Designing a nanobody against a DUF1428 protein

The target is a DUF1428 domain-containing protein from Rhodobacterales, possibly one domain of a longer chain. Its site combines helices, strands and connecting loops.

Target sequence: MDFIDCMLAPVDATRLDAYKDFAAKVDAAFIKHGALEVVDCLAEDVPDGEVTSLPKAVALKEGEVVGFAWIRWPSREVRDAAYEKVFSEDPSLNEFPFDGKRMIFGGFTPIVDLMAN

Starting nanobody: DVQLVESGGGLVQPGGSLRLSCAASGRTISPYTMGWFRQAPGKEREFVVAIQWNGSTYDAVSLEGRFTISRDNAKNTVYLQINSLRPEDTAVYYCASPGKFTFGPLTSPEDYAYWGQGTLVTVSS

Structure prediction before any mutation:
Amino acid sequence: MDFIDCMLAPVDATRLDAYKDFAAKVDAAFIKHGALEVVDCLAEDVPDGEVTSLPKAVALKEGEVVGFAWIRWPSREVRDAAYEKVFSEDPSLNEFPFDGKRMIFGGFTPIVDLMAN
Amino acid sequence: DVQLVESGGGLVQPGGSLRLSCAASGRTISPYTMGWFRQAPGKEREFVVAIQWNGSTYDAVSLEGRFTISRDNAKNTVYLQINSLRPEDTAVYYCASPGKFTFGPLTSPEDYAYWGQGTLVTVSS
Repeated sequence: MDFIDCMLAPVDATRLDAYKDFAAKVDAAFIKHGALEVVDCLAEDVPDGEVTSLPKAVALKEGEVVGFAWIRWPSREVRDAAYEKVFSEDPSLNEFPFDGKRMIFGGFTPIVDLMAN
Repeated sequence: DVQLVESGGGLVQPGGSLRLSCAASGRTISPYTMGWFRQAPGKEREFVVAIQWNGSTYDAVSLEGRFTISRDNAKNTVYLQINSLRPEDTAVYYCASPGKFTFGPLTSPEDYAYWGQGTLVTVSS
């Protein structure tokens, strides 16, 4: 059963190159250790919301943009093993180029999983 | 062979502060939820505080925020800062690491597979 991780982070708009470099390294490491797919994005059309929103979820500050990433894993077991391997091989990957305390994350079981031909 | 070694325990006065350390080996702890528990004589281990991958923390409500967990990923070490110490805080304090990886809060001893030997904190009455 595929497993999905999702992450949101507040990214300083003056440090986008640092964020992109970090994302490229950590996402490649997740792929090396068994992720099927990793997509890492910066906000382009993200509404501010009233009750809640993606910006509110990460307590976004002036001059920041929302970063969004997700990882597809072939199983919970592959996913669980990968995190230790990624960070043991390169511990610097846990030094985020953003405020880690405002990063949110979670793991999800797909309930609908459709792919276009 | 994951090993956790606590240090920093001792005798302290009421109202004082103490910082405990938990050095880990055999595992890179940075992505794991890590926890502190304590056990007073004749009691079961009880949850104190845990830290998640991003540095967010969960503490036992009954401890009124007097216990703060932190982590130094470069040293592979977890810390427990205990402030405003009370005689009822007297216990052996244990650092713990889970057996299976999970992001979820881990507030029960059953969620943890690796434990240190414990360090005794005694608060004089």

Nothing here has been made or assayed; all structures and outcomes are computed. Numbering runs sequentially along each chain, without an antibody scheme. Each candidate edits the nanobody and is compared with the parent sequence, the best design so far.

1. In the candidate with Gln52 to Asp and Trp53 to Val, predicted binding is weaker than in the parent sequence. In CDR2, Trp53 lies against the target's Met7, Tyr83, Phe87, Phe96, Met103 and Phe105. Valine keeps only Phe87, adding a backbone hydrogen bond to target Asn94, while Asp52 makes no lasting contact. The pose shifts, plausibly because valine cannot fill this hydrophobic patch.

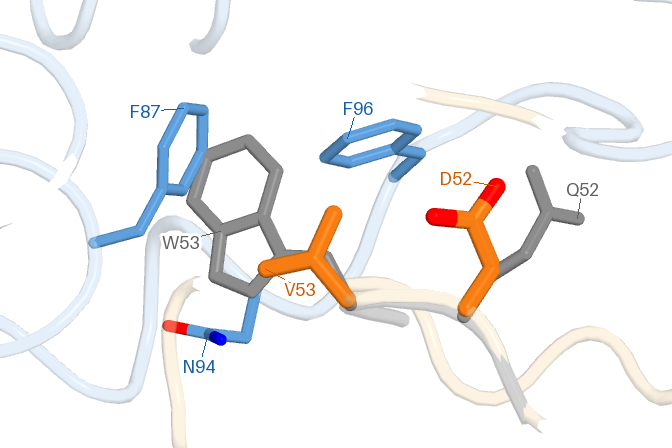
Trp53 to Val and Gln52 to Asp near target Phe87, Asn94 and Phe96, with the old binder laid onto the new pose (old side chains gray, new orange, target residues blue). Only one of the repeated predictions is pictured each time, with dashes for its possible hydrogen bonds; the text follows the consensus of the predictions, so the two can differ.

2. If the binder takes on Tyr32 to Val and Phe101 to Pro, engagement will likely be severely impaired. No reliable pose emerges. Valine cannot make CDR1 Tyr32's hydrogen bond to target Glu84. In CDR3, Phe101 rests on target Arg79, Asp80 and Tyr83 and bonds to Arg76 through its backbone, which proline may distort.

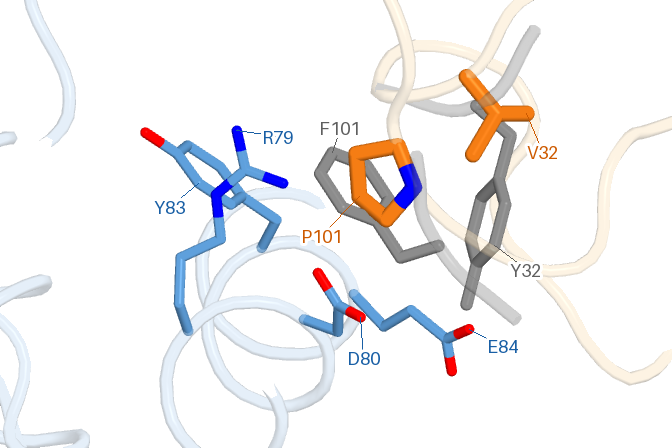
Phe101 to Pro and Tyr32 to Val beside target Arg79, Asp80, Tyr83 and Glu84.

3. What Ser30 to Asp and Thr102 to Val produce is much weaker predicted binding. The complex cannot be placed with confidence. Ser30 only grazes target Phe87 and Asn94, and Thr102 only brushes Arg76 and Arg79, so lost contacts explain little. A charge beside Phe87 may be costly.

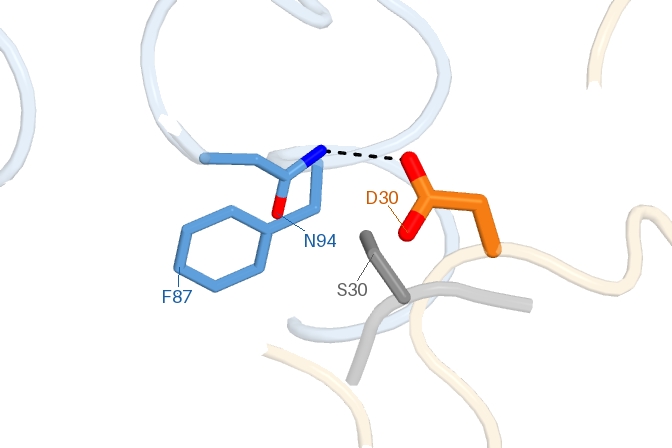
Ser30 to Asp near target Phe87 and Asn94.

4. Carrying Ser30 to Val and Phe101 to Ser, this candidate is predicted to underperform the parent sequence. Val30 settles against target Phe87 and Asn94, but Ser101 gives up the ring's packing and keeps just a backbone hydrogen bond, now to target Arg79. That loss probably outweighs the gain.

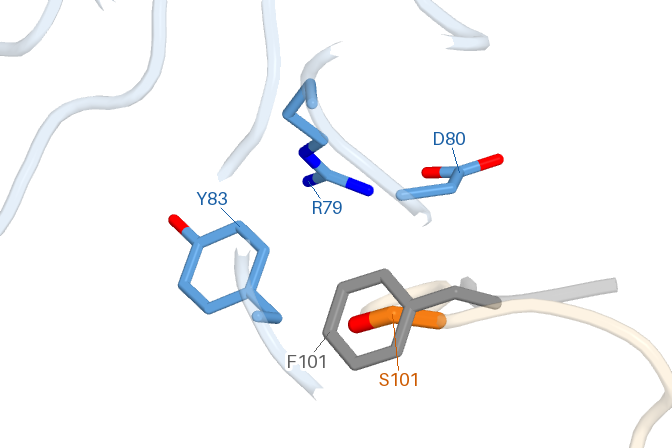
Phe101 to Ser beside target Arg79, Asp80 and Tyr83.

5. With Arg27 to Thr and Gly55 to Leu, modelled binding is far weaker. No dependable pose is found, although the original residues hardly reach the target, at Glu84 and Lys101 respectively. The contacts leave this unexplained; glycine may permit a CDR2 turn that leucine resists.

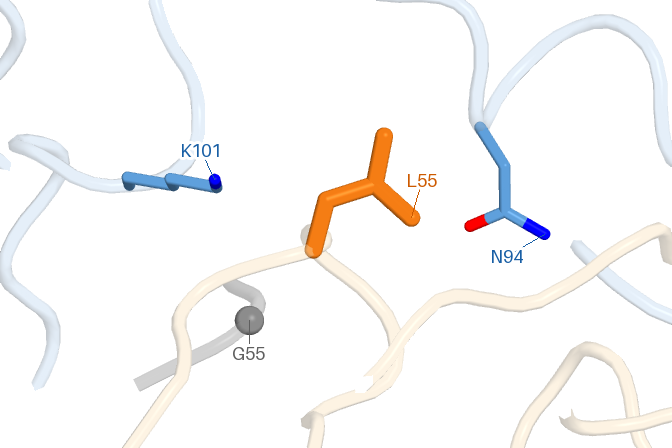
Gly55 to Leu near target Asn94 and Lys101.

6. Given Tyr32 to Arg and Trp53 to Gly, engagement will likely be badly impaired. The binder finds no convincing placement. Arginine could in principle pair with target Glu84, but glycine leaves nothing to cover the patch around Phe87 and Phe96, making it the likelier culprit.

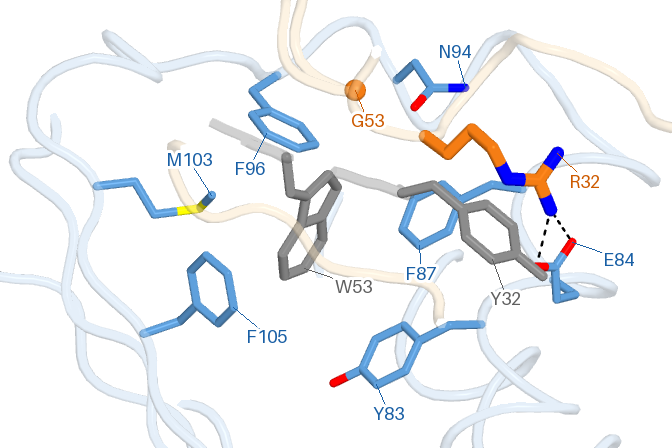
Trp53 to Gly and Tyr32 to Arg near target Tyr83, Glu84, Phe87 and Phe96.

7. Trp53 to Phe and Thr102 to Ser produce tighter predicted binding. Phe53 touches less of the target than tryptophan but retains Phe87, Phe96 and Met103, and the binder's Asn54 now nestles against target Gly100. Ser102 remains marginal, near target Arg76. The smaller ring may seat CDR2 better, though neither edit is isolated. This becomes the parent sequence.

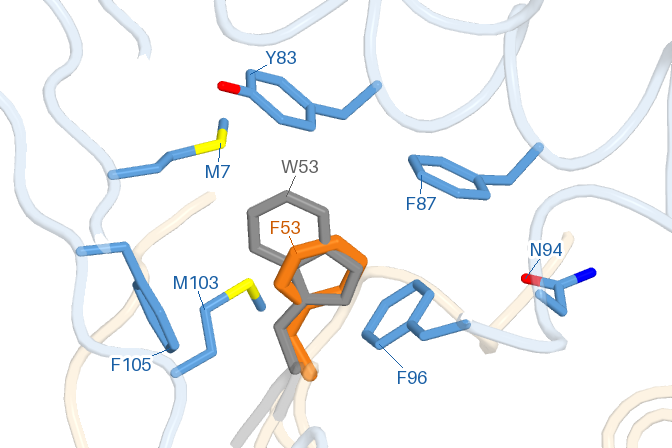
Trp53 to Phe among target Tyr83, Phe87, Phe96, Met103 and Phe105.

8. The candidate carrying Arg27 to Tyr and Asn54 to Gln falls far below the parent sequence in predicted binding. Asn54 hydrogen-bonds to the target backbone at Gly100 and Met103. The longer glutamine loses the Gly100 bond, despite making a backbone bond with target Lys101, and Tyr27 finds no steady partner. Phe53 also leaves target Phe87 and Thr28 loses a backbone bond to Glu84, suggesting that both loops are disturbed.

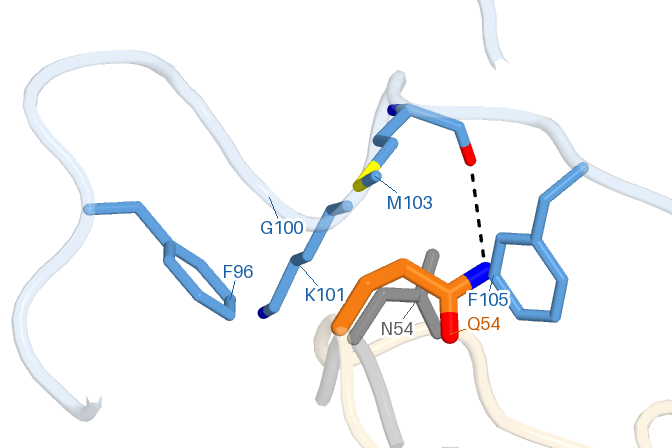
Asn54 to Gln beside target Gly100, Lys101, Met103 and Phe105.

9. In the candidate with Pro31 to Ala and Phe53 to Trp, computed binding is much weaker. Its pose is uncertain. Tryptophan was accommodated in the starting design, so suspicion falls on losing Pro31, whose ring sits against target Tyr83 and Phe87 and may stiffen CDR1.

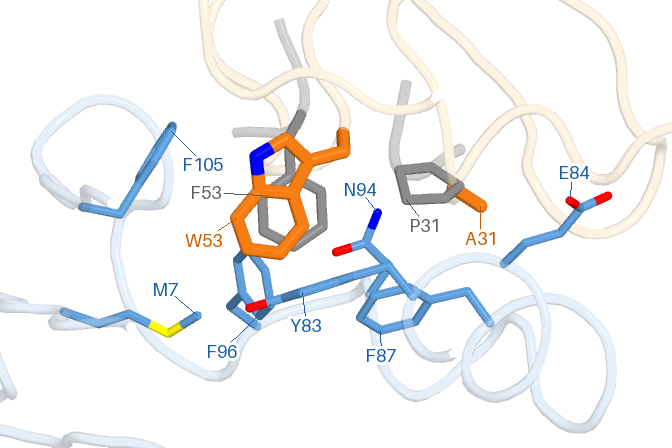
Phe53 to Trp and Pro31 to Ala near target Tyr83, Phe87 and Phe96.

10. If the binder takes on Ser30 to Gln and Phe103 to Leu, engagement will likely be impaired. Gln30 touches target Asn94 but loses the hydrogen bond serine makes there in this parent sequence. In CDR3, Leu103 keeps target Arg79, Phe105 and Gly106 but misses Tyr83, perhaps for lack of a broad aromatic face.

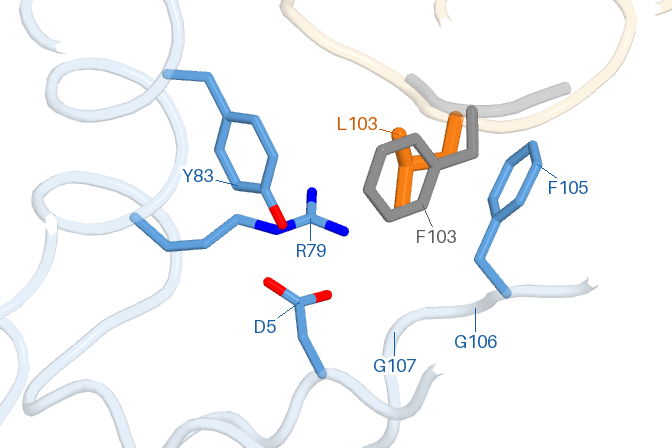
Phe103 to Leu near target Arg79, Tyr83, Phe105 and Gly106.

11. What Ser30 to Leu, Phe101 to Ile and Ser102 to Asp produce is tighter predicted binding. Leu30 trades a hydrogen bond for packing against target Phe87, Asn94 and Phe96. Ile101 lets go of target Arg79 but retains Asp80, Tyr83 and the backbone bond to Arg76, which Asp102 only skims. Thr28 gains target Phe87 while losing its Glu84 bond, and Phe53 gains Tyr83. Fuller hydrophobic coverage is a plausible explanation, and all three edits carry forward as the parent sequence.

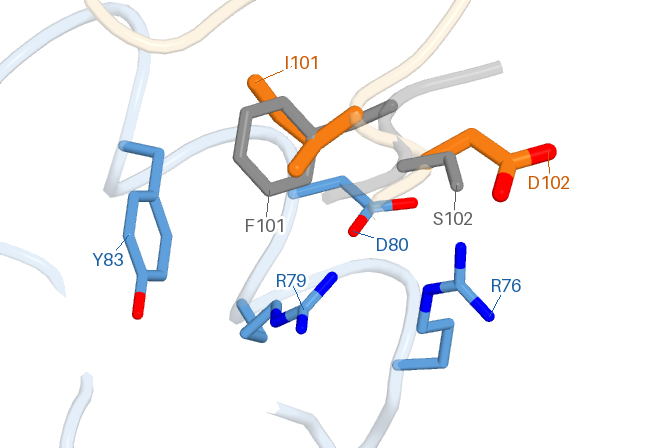
Phe101 to Ile and Ser102 to Asp beside target Arg76, Arg79, Asp80 and Tyr83.

12. With Gly55 to Ile and Phe103 to Leu, this candidate is expected to bind far less well than the parent sequence. Ile55 reaches target Lys101, but Leu103 holds only Phe105. Leu30, Pro31 and Phe53 also lose contact with target Phe96, Phe87 and Tyr83 respectively, so the aromatic cluster appears to loosen.

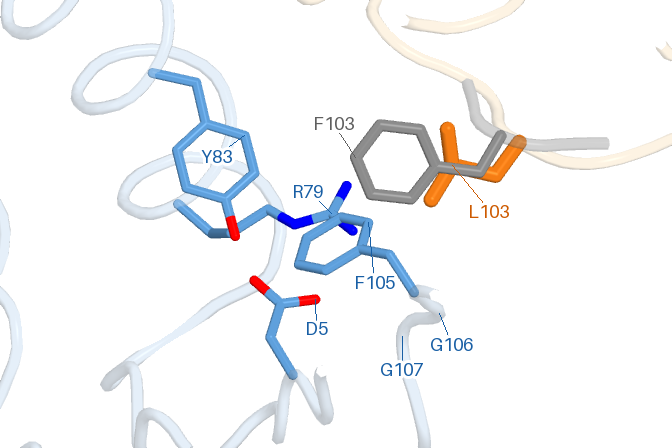
Phe103 to Leu near target Arg79, Tyr83 and Phe105.

13. In the candidate with Asn54 to Thr, Ile101 to Phe and Gly104 to Thr, predicted binding is much weaker. Thr54 touches target Gly100 and Met103 without asparagine's hydrogen bonds, and Phe53 slips off Met103. Phe101 still meets target Asp80 and Tyr83 but lacks the Arg76 bond. Position 104 makes no stable contact either way.

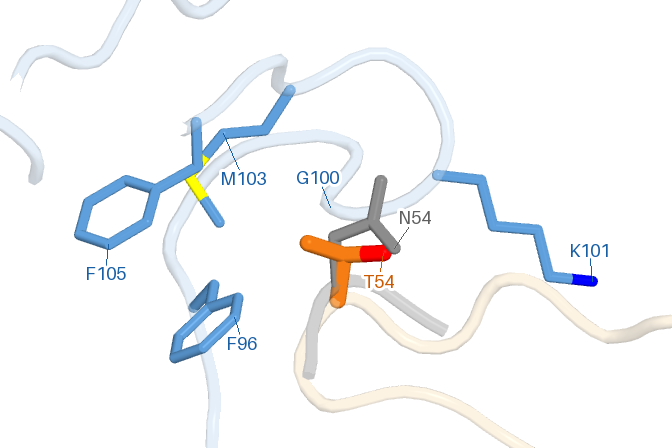
Asn54 to Thr beside target Gly100, Lys101 and Met103.

14. Should the binder take on Thr28 to Asp and Asn54 to Lys, engagement will likely suffer greatly. No trustworthy pose results. Aspartate brings charge to where Thr28 meets target Phe87 and Ser88. Lysine cannot reproduce asparagine's amide bonding and may be repelled by target Lys101.

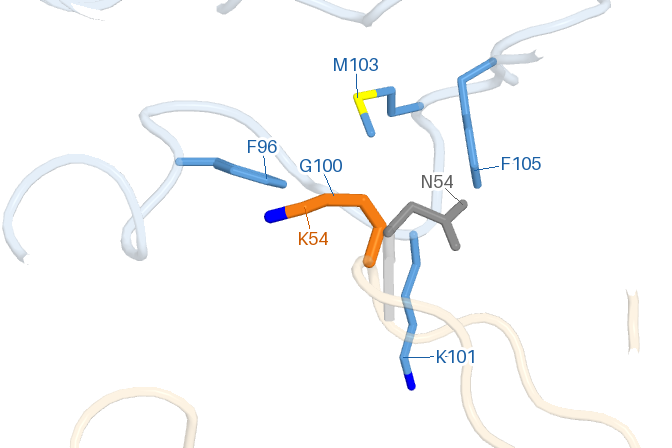
Asn54 to Lys near target Gly100, Lys101 and Met103, with the variant laid onto the earlier design's pose.

15. Asn54 to Thr and Ile101 to Phe produce much weaker predicted binding. So candidate 13's Gly104 edit is not needed for a large loss. Thr54 bonds to target Gly100 but not Lys101 or Met103, and Thr28, Leu30 and Phe53 shed hydrophobic contacts. A new salt bridge from Asp102 to target Arg76 does not compensate. Since Phe101 served in earlier designs and packs well here, Thr54 is the stronger suspect.

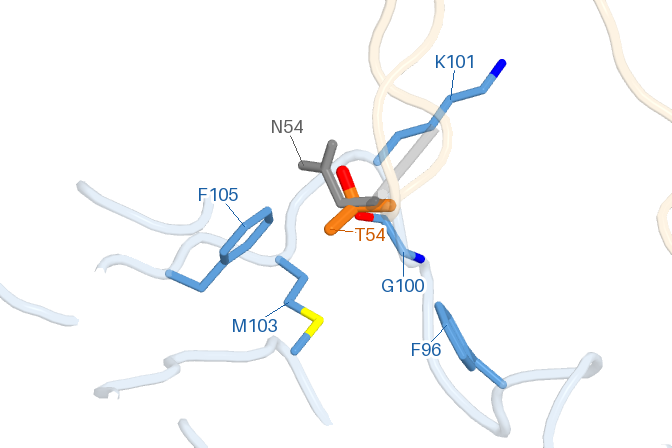
Asn54 to Thr near target Gly100, Lys101, Met103 and Phe105.

16. Carrying Asn54 to Tyr and Gly55 to Asn, this candidate underperforms the parent sequence in modelled binding. Tyr54 lies against target Gly100, Met103 and Phe105 and keeps the backbone bond with Lys101, but the side-chain hydrogen bonds vanish. Asn55 stays peripheral, and CDR1 loses some hold on target Phe87 and Phe96. Packing seems an incomplete substitute for the amide.

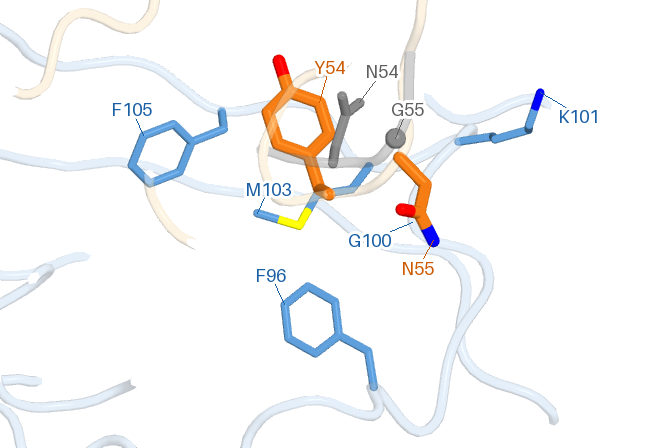
Asn54 to Tyr and Gly55 to Asn beside target Gly100, Lys101, Met103 and Phe105.

17. With Thr28 to Asn, Tyr32 to Ser and Phe53 to Tyr, predicted binding is far weaker. The pose is unresolved. Serine is probably too short to reach target Glu84, Tyr53 would put a hydroxyl in the hydrophobic patch, and Asn28 lacks threonine's methyl group near Phe87. Their separate effects are unknown.

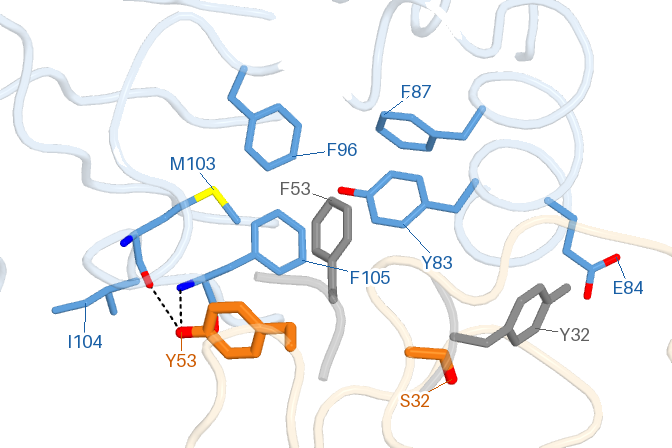
Phe53 to Tyr and Tyr32 to Ser near target Tyr83, Glu84, Phe87 and Phe96.

The best design is candidate 11, which differs from the start by Ser30 to Leu, Trp53 to Phe, Phe101 to Ile and Thr102 to Asp. It is predicted to bind better than the start, with moderate confidence in the interface.

Final nanobody: DVQLVESGGGLVQPGGSLRLSCAASGRTILPYTMGWFRQAPGKEREFVVAIQFNGSTYDAVSLEGRFTISRDNAKNTVYLQINSLRPEDTAVYYCASPGKIDFGPLTSPEDYAYWGQGTLVTVSS

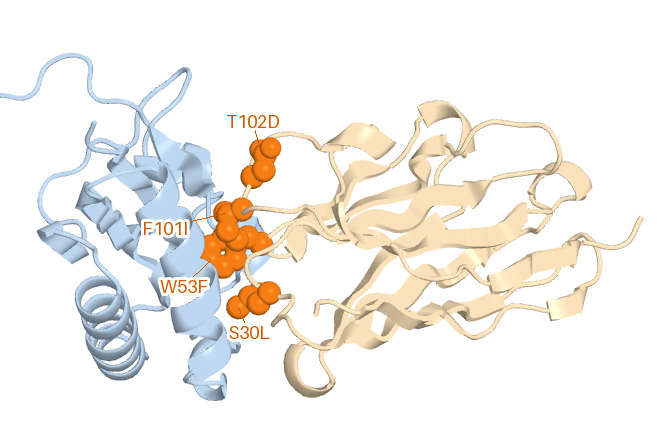
The whole final complex, with the target pale blue, the binder pale orange and side chains that differ from the start as orange spheres.

The predictions favor hydrophobic coverage of the target's Tyr83, Phe87, Phe96, Met103 and Phe105, supplied by the binder's Leu30, Pro31, Phe53 and Phe103, with Thr28 at the rim. Binder position 101 suits a sizeable nonpolar side chain against target Asp80 and Tyr83. Around this core, they favor Asn54 bonding to the target backbone at Gly100 and Met103, and Tyr32 bonding to Glu84.

They disfavor small residues at binder positions 53 and 101, leucine at 103, aspartate near target Phe87, and replacing Tyr32, Asn54 or Gly55. Because edits always come in combination, these preferences remain inferences.